Interviewer: The target is a thioredoxin family protein from an unclassified Salinisphaera: MIGTTRLTPQALEQRLADGGRPLLVTFIKPDCPWCERQIPQLEELAAQWGDRVDIALVDLADDPSLVQTHELRGAPTLMLFQDGQRLGVKNGFQRRQQLDAFLQHHAGDAA

The starting binder is a nanobody: QVQLQESGGGLVQPGGSLRLSCAASGTLARIYTIGWYRQAPGKERELVASINFYGETLYAESVEGRFTISRDNVKNTLYLQMNSLKPEDTAMYYCRDDWNNSWGQGTQVTVSS

Structure prediction before any mutation:
Amino acid sequence: MIGTTRLTPQALEQRLADGGRPLLVTFIKPDCPWCERQIPQLEELAAQWGDRVDIALVDLADDPSLVQTHELRGAPTLMLFQDGQRLGVKNGFQRRQQLDAFLQHHAGDAA
Amino acid sequence: QVQLQESGGGLVQPGGSLRLSCAASGTLARIYTIGWYRQAPGKERELVASINFYGETLYAESVEGRFTISRDNVKNTLYLQMNSLKPEDTAMYYCRDDWNNSWGQGTQVTVSS
């Protein structure tokens, strides 16, 4: 997966079940200025990490029940998964540098 | 769910200043992002300024340098200081809790000579 990919809720569910490479999911919603600011940071992150971490967006408008499923308290919210397990959560806007540190902490083999 | 009430609008001459307030009925500190939006006659509602949980701010290009958003979590109040007002700033101004999509009733700002 090159760059940031938008997943449907069904595709997210399947990807979590399949496991594999770490998956960084950003939950976004409509009319969210901070979500719009987040996307360029994720694209920069993908340029560095895209061969090691899958980076995806999931829009809560597609399935609002994800708020309860993932206990979301705001948007954007970023979650890192590995083999279907949540490794960490970042609430609110994160700069690329903060995301680098987040991935390095949980992935253990940062470049 | 937090209820929001705007105040501070009015009629002002070009170049003038106004300070808008948005009172929150609950705990403002629990709101991740809150902002000011405006809607001029015949136009779509647009973002004016937003402030996040960490105190970082976003501004629309048309107001940057002239408007300042701030929040007072003790008083549960969001502010918009508007300086150097222009006729193009004439609009109904709303505060919004972005996560809950909760809007205030709005306060009218009219910039006219």
């Amino acid at each position: 997966m090159i760059g940031t990919t938008r997943l449907t809720p069904q595709a997210l569910e399947q990807r979590l079940a399949d496991g594999g490479r770490p998956l960084l999911v950003t939950f976004i919603k409509p009319d969210c200025p901070w979500c719009e600011r987040q996307i360029p940071q994720l694209e920069e992150l993908a340029a560095q990490w895209g061969d090691r971490v899958d980076i995806a967006l999931v829009d809560l408008a597609d399935d609002p029940s994800l708020v309860q499923t993932h206990e979301l308290r705001g948007a954007p919210t970023l979650m890192l998964f590995q083999d279907g397990q949540r490794l960490g959560v970042k609430n609110g806007f994160q700069r690329r540098q903060q995301l680098d540190a987040f991935l390095q902490h949980h992935a253990g083999d940062a470049a | 769910q937090v209820q929001l009430q705007e105040s501070g609008g009015g009629l002002v001459q070009p170049g003038g200043s106004l300070r808008l307030s948005c009172a929150a009925s609950g705990t403002l500190a629990r709101i991740y992002t809150i902002g000011w939006y405006r809607q001029a006659p015949g136009k779509e509602r647009e973002l004016v300024a937003s402030i996040n949980f960490y105190g970082e701010t976003l501004y629309a290009e048309s107001v940057e340098g002239r408007f300042t958003i701030s929040r007072d979590n003790v008083k549960n109040t969001l502010y918009l200081q508007m300086n150097s007002l222009k006729p193009e700033d004439t609009a109904m101004y709303y505060c919004r809790d972005d996560w809950n999509n909760s809007w205030g009733q709005g306060t009218q700002v009219t910039v006219s000579s």

With each chain numbered sequentially, where do they meet?

Designer: Binder CDR2 lies against the target's helical P33, W34 and R37. CDR3 reaches target K29, D31 and a patch formed by L60, V67 and loop L72 to A75, while CDR1 meets that loop and strand residue N91. All structures and binding outcomes here are computed, not measured.

Interviewer: Take Y to L at position 54 in CDR2, with D to E at position 98 in CDR3. Y54 hydrogen-bonds to the backbone of target N91, and D98's backbone bonds to target K29.

Designer: Predicted affinity is higher, so this mutant becomes the reference. L54 has no lasting contact, while E98 keeps the bond and reaches target P33. Binder Y32 also gains target A75, and binder F53 gains N91. Glutamate's extra length may help, but the two mutations can't be separated.

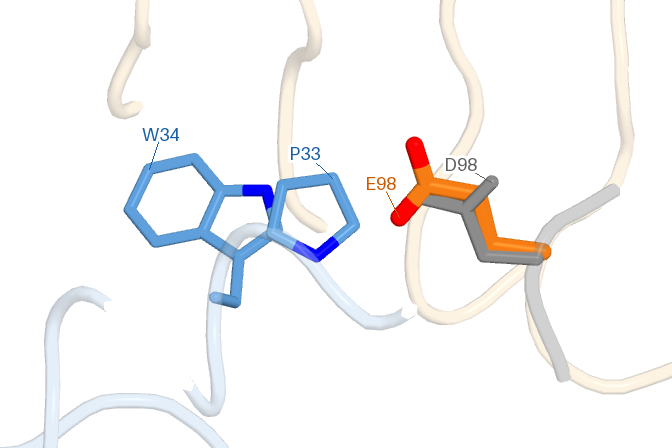
D to E at position 98 near target P33 and W34, with the old side chain gray, the new orange and target residues blue. Here and below, any dashes link polar atoms that lie close in one sampled model; only those that persist from model to model count as bonds in the text.

Interviewer: What about L to Y at position 58? This CDR2 leucine rests against target P33, W34 and R37.

Designer: The mutant is expected to be a much weaker binder. Tyrosine retains only R37, and binder S50 and E98 lose their packing with target W34 and P33. The ring probably fits this spot poorly.

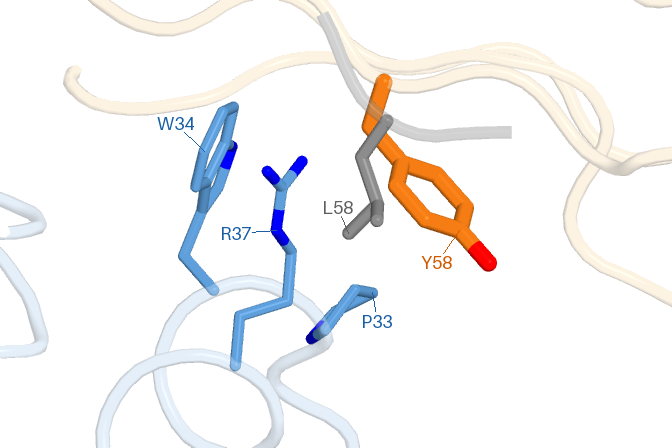
L to Y at position 58, with target P33, W34 and R37.

Interviewer: And L to N at position 58, replacing those same contacts?

Designer: Predicted affinity is far lower. No reliable binding arrangement emerges, so any explanation is tentative, but a polar amide may be ill suited to covering proline and tryptophan rings.

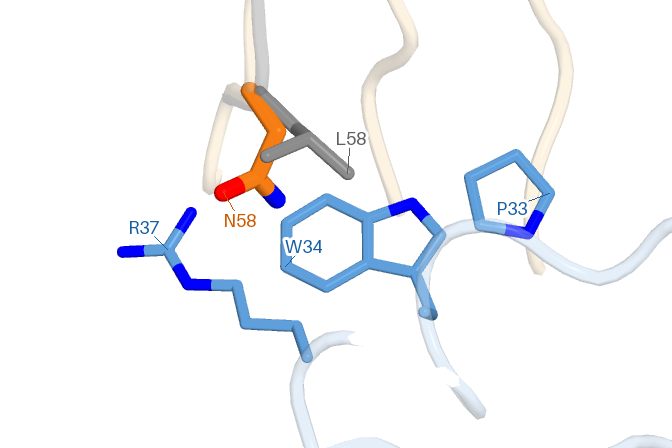
L to N at position 58, laid onto the reference's pose beside target P33, W34 and R37.

Interviewer: Consider R to W at position 96 in CDR3. The arginine bonds to the backbone of target D31, though it sits near the like-charged target K29.

Designer: That is predicted to destabilize the complex. Tryptophan only grazes D31, and binder E98 loses target K29 and P33. Arginine's bond may outweigh any repulsion.

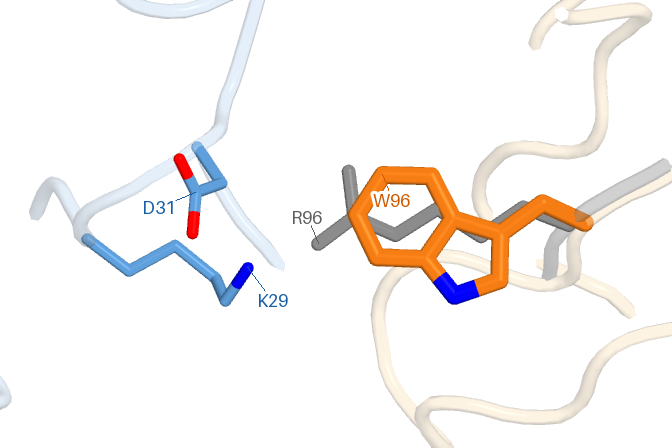
R to W at position 96, with target K29 and D31.

Interviewer: Suppose we pair E to L at position 56 with R to N at position 96. In CDR2, E56 touches target W34, while R96 has its bond to target D31.

Designer: Predicted affinity is essentially unchanged, and the reference stays. L56 still touches W34, N96 makes no persistent contact, and binder L58 and E98 lose target R37 and P33. A gain at 56 could be masking a loss at 96, but neither is isolated.

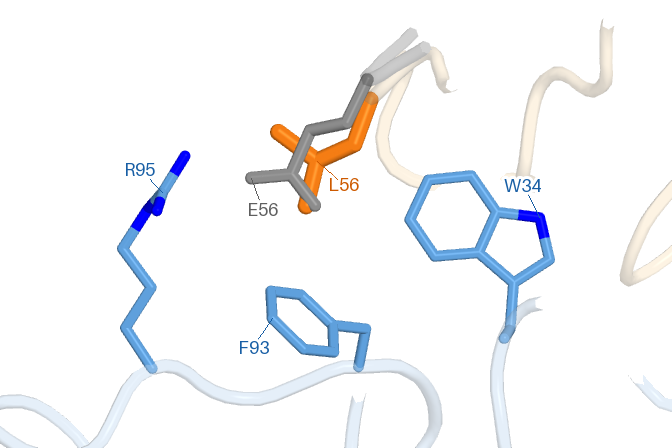
E to L at position 56, with target W34, F93 and R95.

Interviewer: How about L to I at position 58 and E to I at position 98? L58 covers target P33, W34 and R37; E98 meets target K29 and P33.

Designer: The pair is predicted to destabilize the complex greatly. Both isoleucines keep the same partners, so the contacts don't explain it.

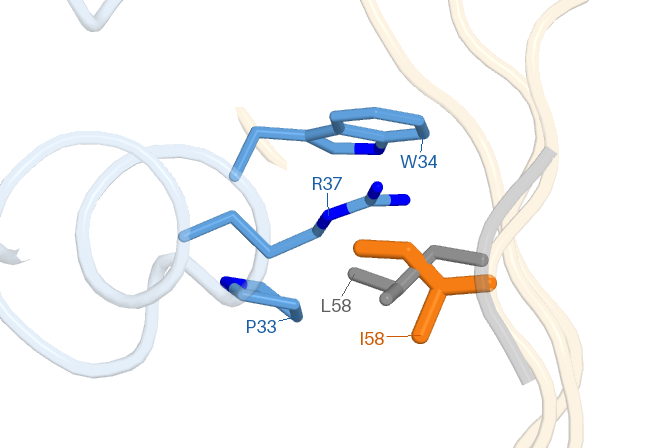
L to I at position 58, with target P33, W34 and R37.

Interviewer: Take W to Y at position 99. This CDR3 tryptophan spans target K29, L60, V67 and L72 through A75.

Designer: A much weaker binder is expected. Tyrosine loses L60, V67 and L72, the patch's greasy side chains. The larger indole seems necessary to reach them.

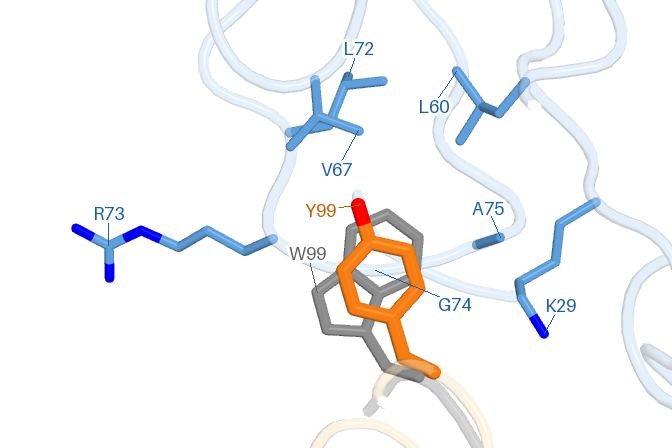
W to Y at position 99, with target K29, L60, V67 and L72 through A75.

Interviewer: What of Y to I at position 32, with L to M at position 58? In CDR1, Y32 lies along target R73, G74, A75, N91 and G92, bonding to the G92 backbone. L58 has its usual partners.

Designer: Predicted affinity drops sharply. M58 keeps those partners, but I32 retains only R73. Losing a flat ring against this glycine-rich surface is a plausible cause, though methionine may contribute.

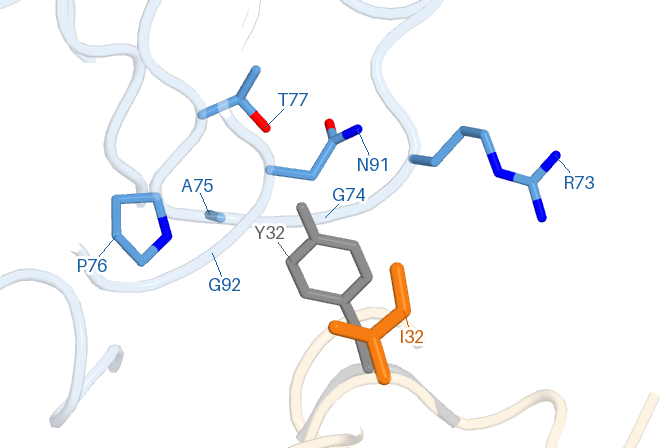
Y to I at position 32, with target R73 through T77, N91 and G92.

Interviewer: Now Y to F at position 32 and T to S at position 33. Y32 has those same contacts, and its neighbour T33 leans on target W34.

Designer: Together they are predicted to stabilize the complex, giving a new reference. F32 keeps the ring's packing without the G92 bond, S33 just brushes W34, and binder L58 loses target R37. The hydroxyl at 32 looks dispensable, but the contacts don't account for the gain.

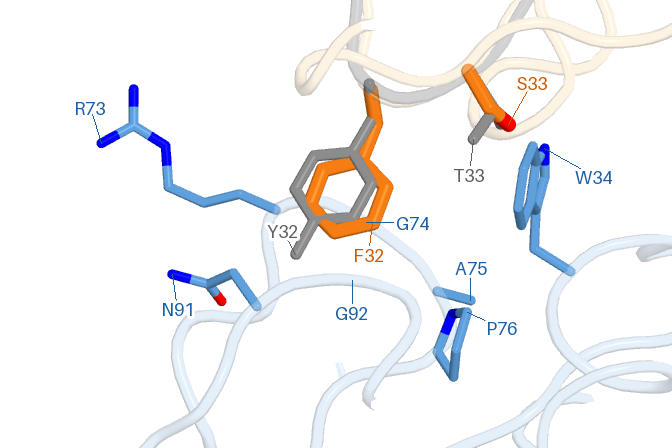
Y to F at position 32 and T to S at position 33, with target W34, R73 through P76, N91 and G92.

Interviewer: What does R to E at position 96 do? The arginine still touches and bonds to target D31, close to target K29.

Designer: Predicted affinity is much lower. Glutamate finds no stable partner, despite the nearby lysine. It gives up the backbone bond and may be repelled by the acidic D31.

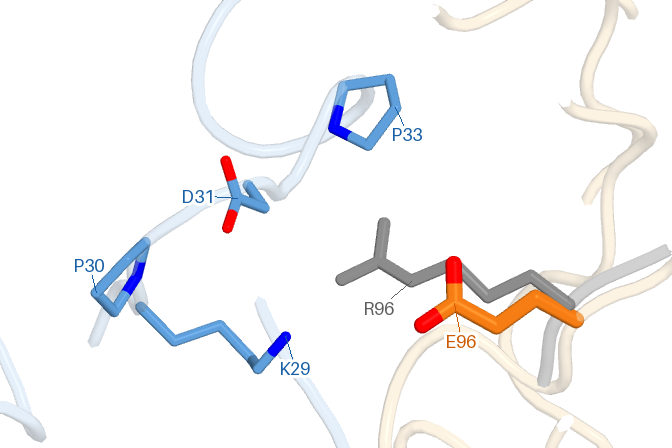
R to E at position 96, with target K29, P30, D31 and P33.

Interviewer: Consider S to T at position 33, with W to Q at position 99. S33 skims target W34, and W99 covers the patch around target L60.

Designer: This mutant is expected to be a weaker binder. T33 regains W34. Q99 touches target G74 and forms backbone-mediated bonds with K29 and A75, but loses L60, V67 and L72. Polar bonds probably don't replace that hydrophobic burial, although restoring threonine may cost something too.

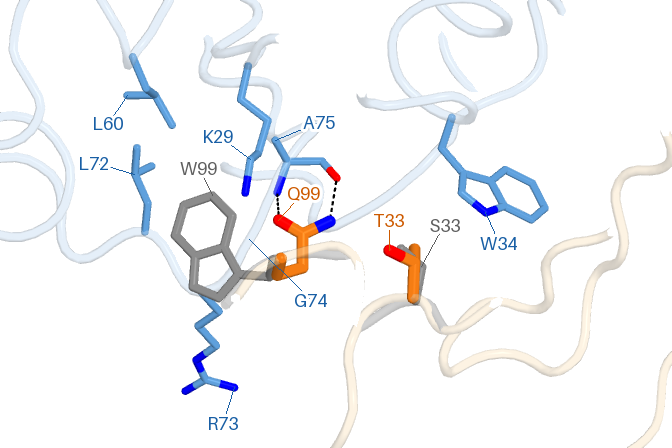
W to Q at position 99 and S to T at position 33, with target K29, W34, L60 and L72 through A75.

Interviewer: And E to Q at position 56? In this reference, the glutamate touches target W34 and forms a salt bridge with target R95.

Designer: Predicted affinity is higher, and the mutation is carried forward. Glutamine keeps W34 but loses the salt bridge. A neutral side chain may be easier to bury beside tryptophan, which would also fit leucine being tolerated here.

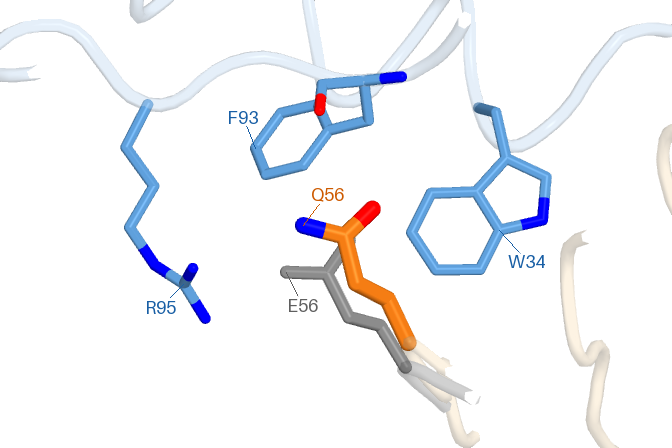
E to Q at position 56, with target W34, F93 and R95.

Interviewer: Take E to P at position 98, where glutamate touches target P33 and bonds through its backbone to target K29.

Designer: It is predicted to destabilize the complex severely. The K29 bond survives, but the P33 contact goes, as do the bonds from binder R96 to target D31 and binder T57 to target R37. Proline's rigidity may distort CDR3 and shift the interface.

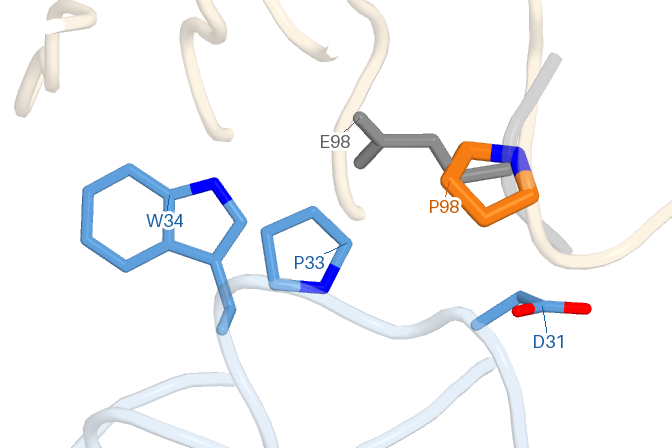
E to P at position 98, with target D31, P33 and W34.

Interviewer: What about F to G at position 53? This CDR2 ring sits against target N91.

Designer: Expect a weaker binder. Glycine holds no contact, and binder F32 loses target R73, although binder L54 gains target G92. The ring probably supplies packing, and glycine may also loosen the loop.

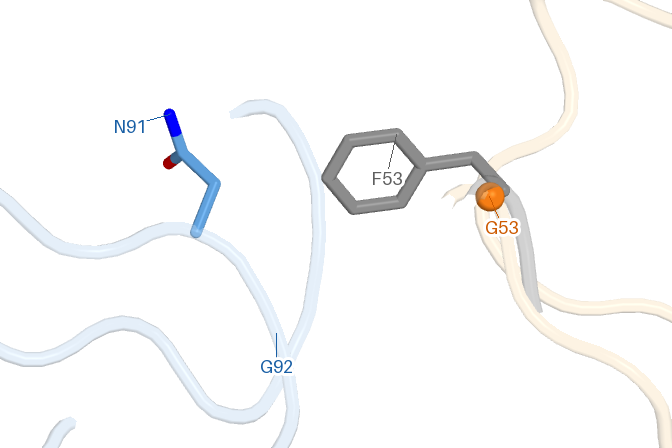
F to G at position 53, with target N91 and G92.

Interviewer: Suppose we combine I to F at position 51 with R to S at position 96. I51, in CDR2, hardly reaches target W34, while R96 holds target D31.

Designer: Predicted affinity falls a long way. Neither new residue keeps a contact, and binder T57 loses its bond to target R37. Serine may be too short for D31, or phenylalanine may disturb CDR2.

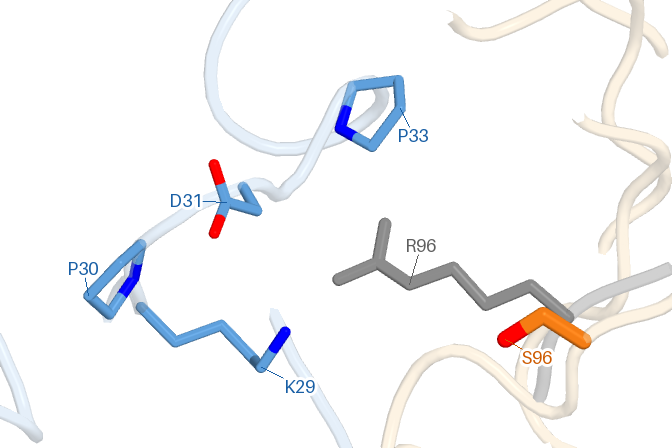
R to S at position 96, with target K29, P30, D31 and P33.

Interviewer: And N to T at position 52, with T to N at position 57? Both are in CDR2: N52 touches target W34, and T57's backbone bonds to target R37.

Designer: The pair is predicted to destabilize the complex. T52 keeps W34, but N57 loses the R37 bond and only glances off W34. Binder Q56 gains a bond to the backbone of target F93, apparently too little compensation.

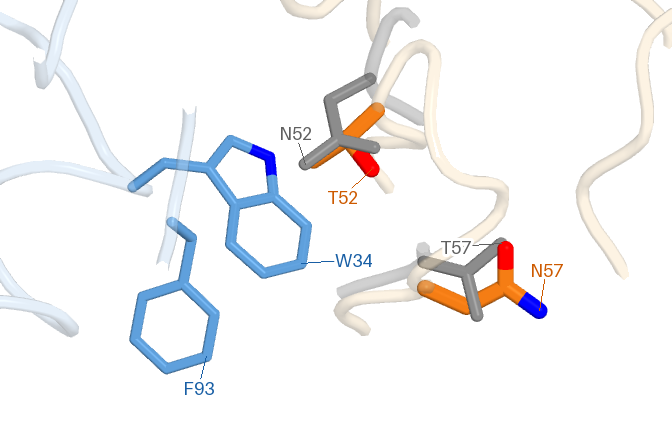
N to T at position 52 and T to N at position 57, with target W34 and F93.

Interviewer: Which design comes out best overall?

Designer: The one carrying F32, S33, L54, Q56 and E98. Its modelled interface is confident, and its predicted affinity is far higher than at the start: QVQLQESGGGLVQPGGSLRLSCAASGTLARIFSIGWYRQAPGKERELVASINFLGQTLYAESVEGRFTISRDNVKNTLYLQMNSLKPEDTAMYYCRDEWNNSWGQGTQVTVSS

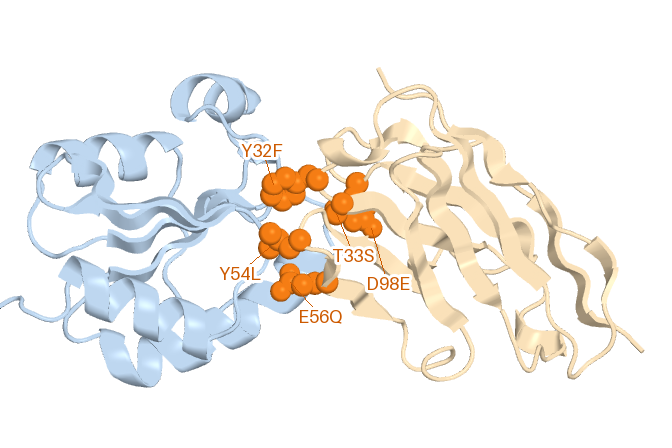
The final complex, with the target pale blue, the binder pale orange and side chains that differ from the start as orange spheres.

Interviewer: So what does this target want from a binder?

Designer: The predictions favor well-fitted hydrophobic cover: tryptophan at binder position 99 for target L60, V67 and L72, leucine at 58 for target P33, W34 and R37, and aromatic rings at 32 and 53 around target N91. Binder S50, N52 and a neutral Q56 surround target W34. At the edges, the favored design has arginine at 96 for target D31, glutamate at 98 for target K29 and P33, and T57's backbone bond to target R37.

They disfavor smaller residues at 99, tyrosine or asparagine at 58, glycine at 53, proline at 98, and glutamate or tryptophan at 96. Evidence for positions changed only in pairs is less certain.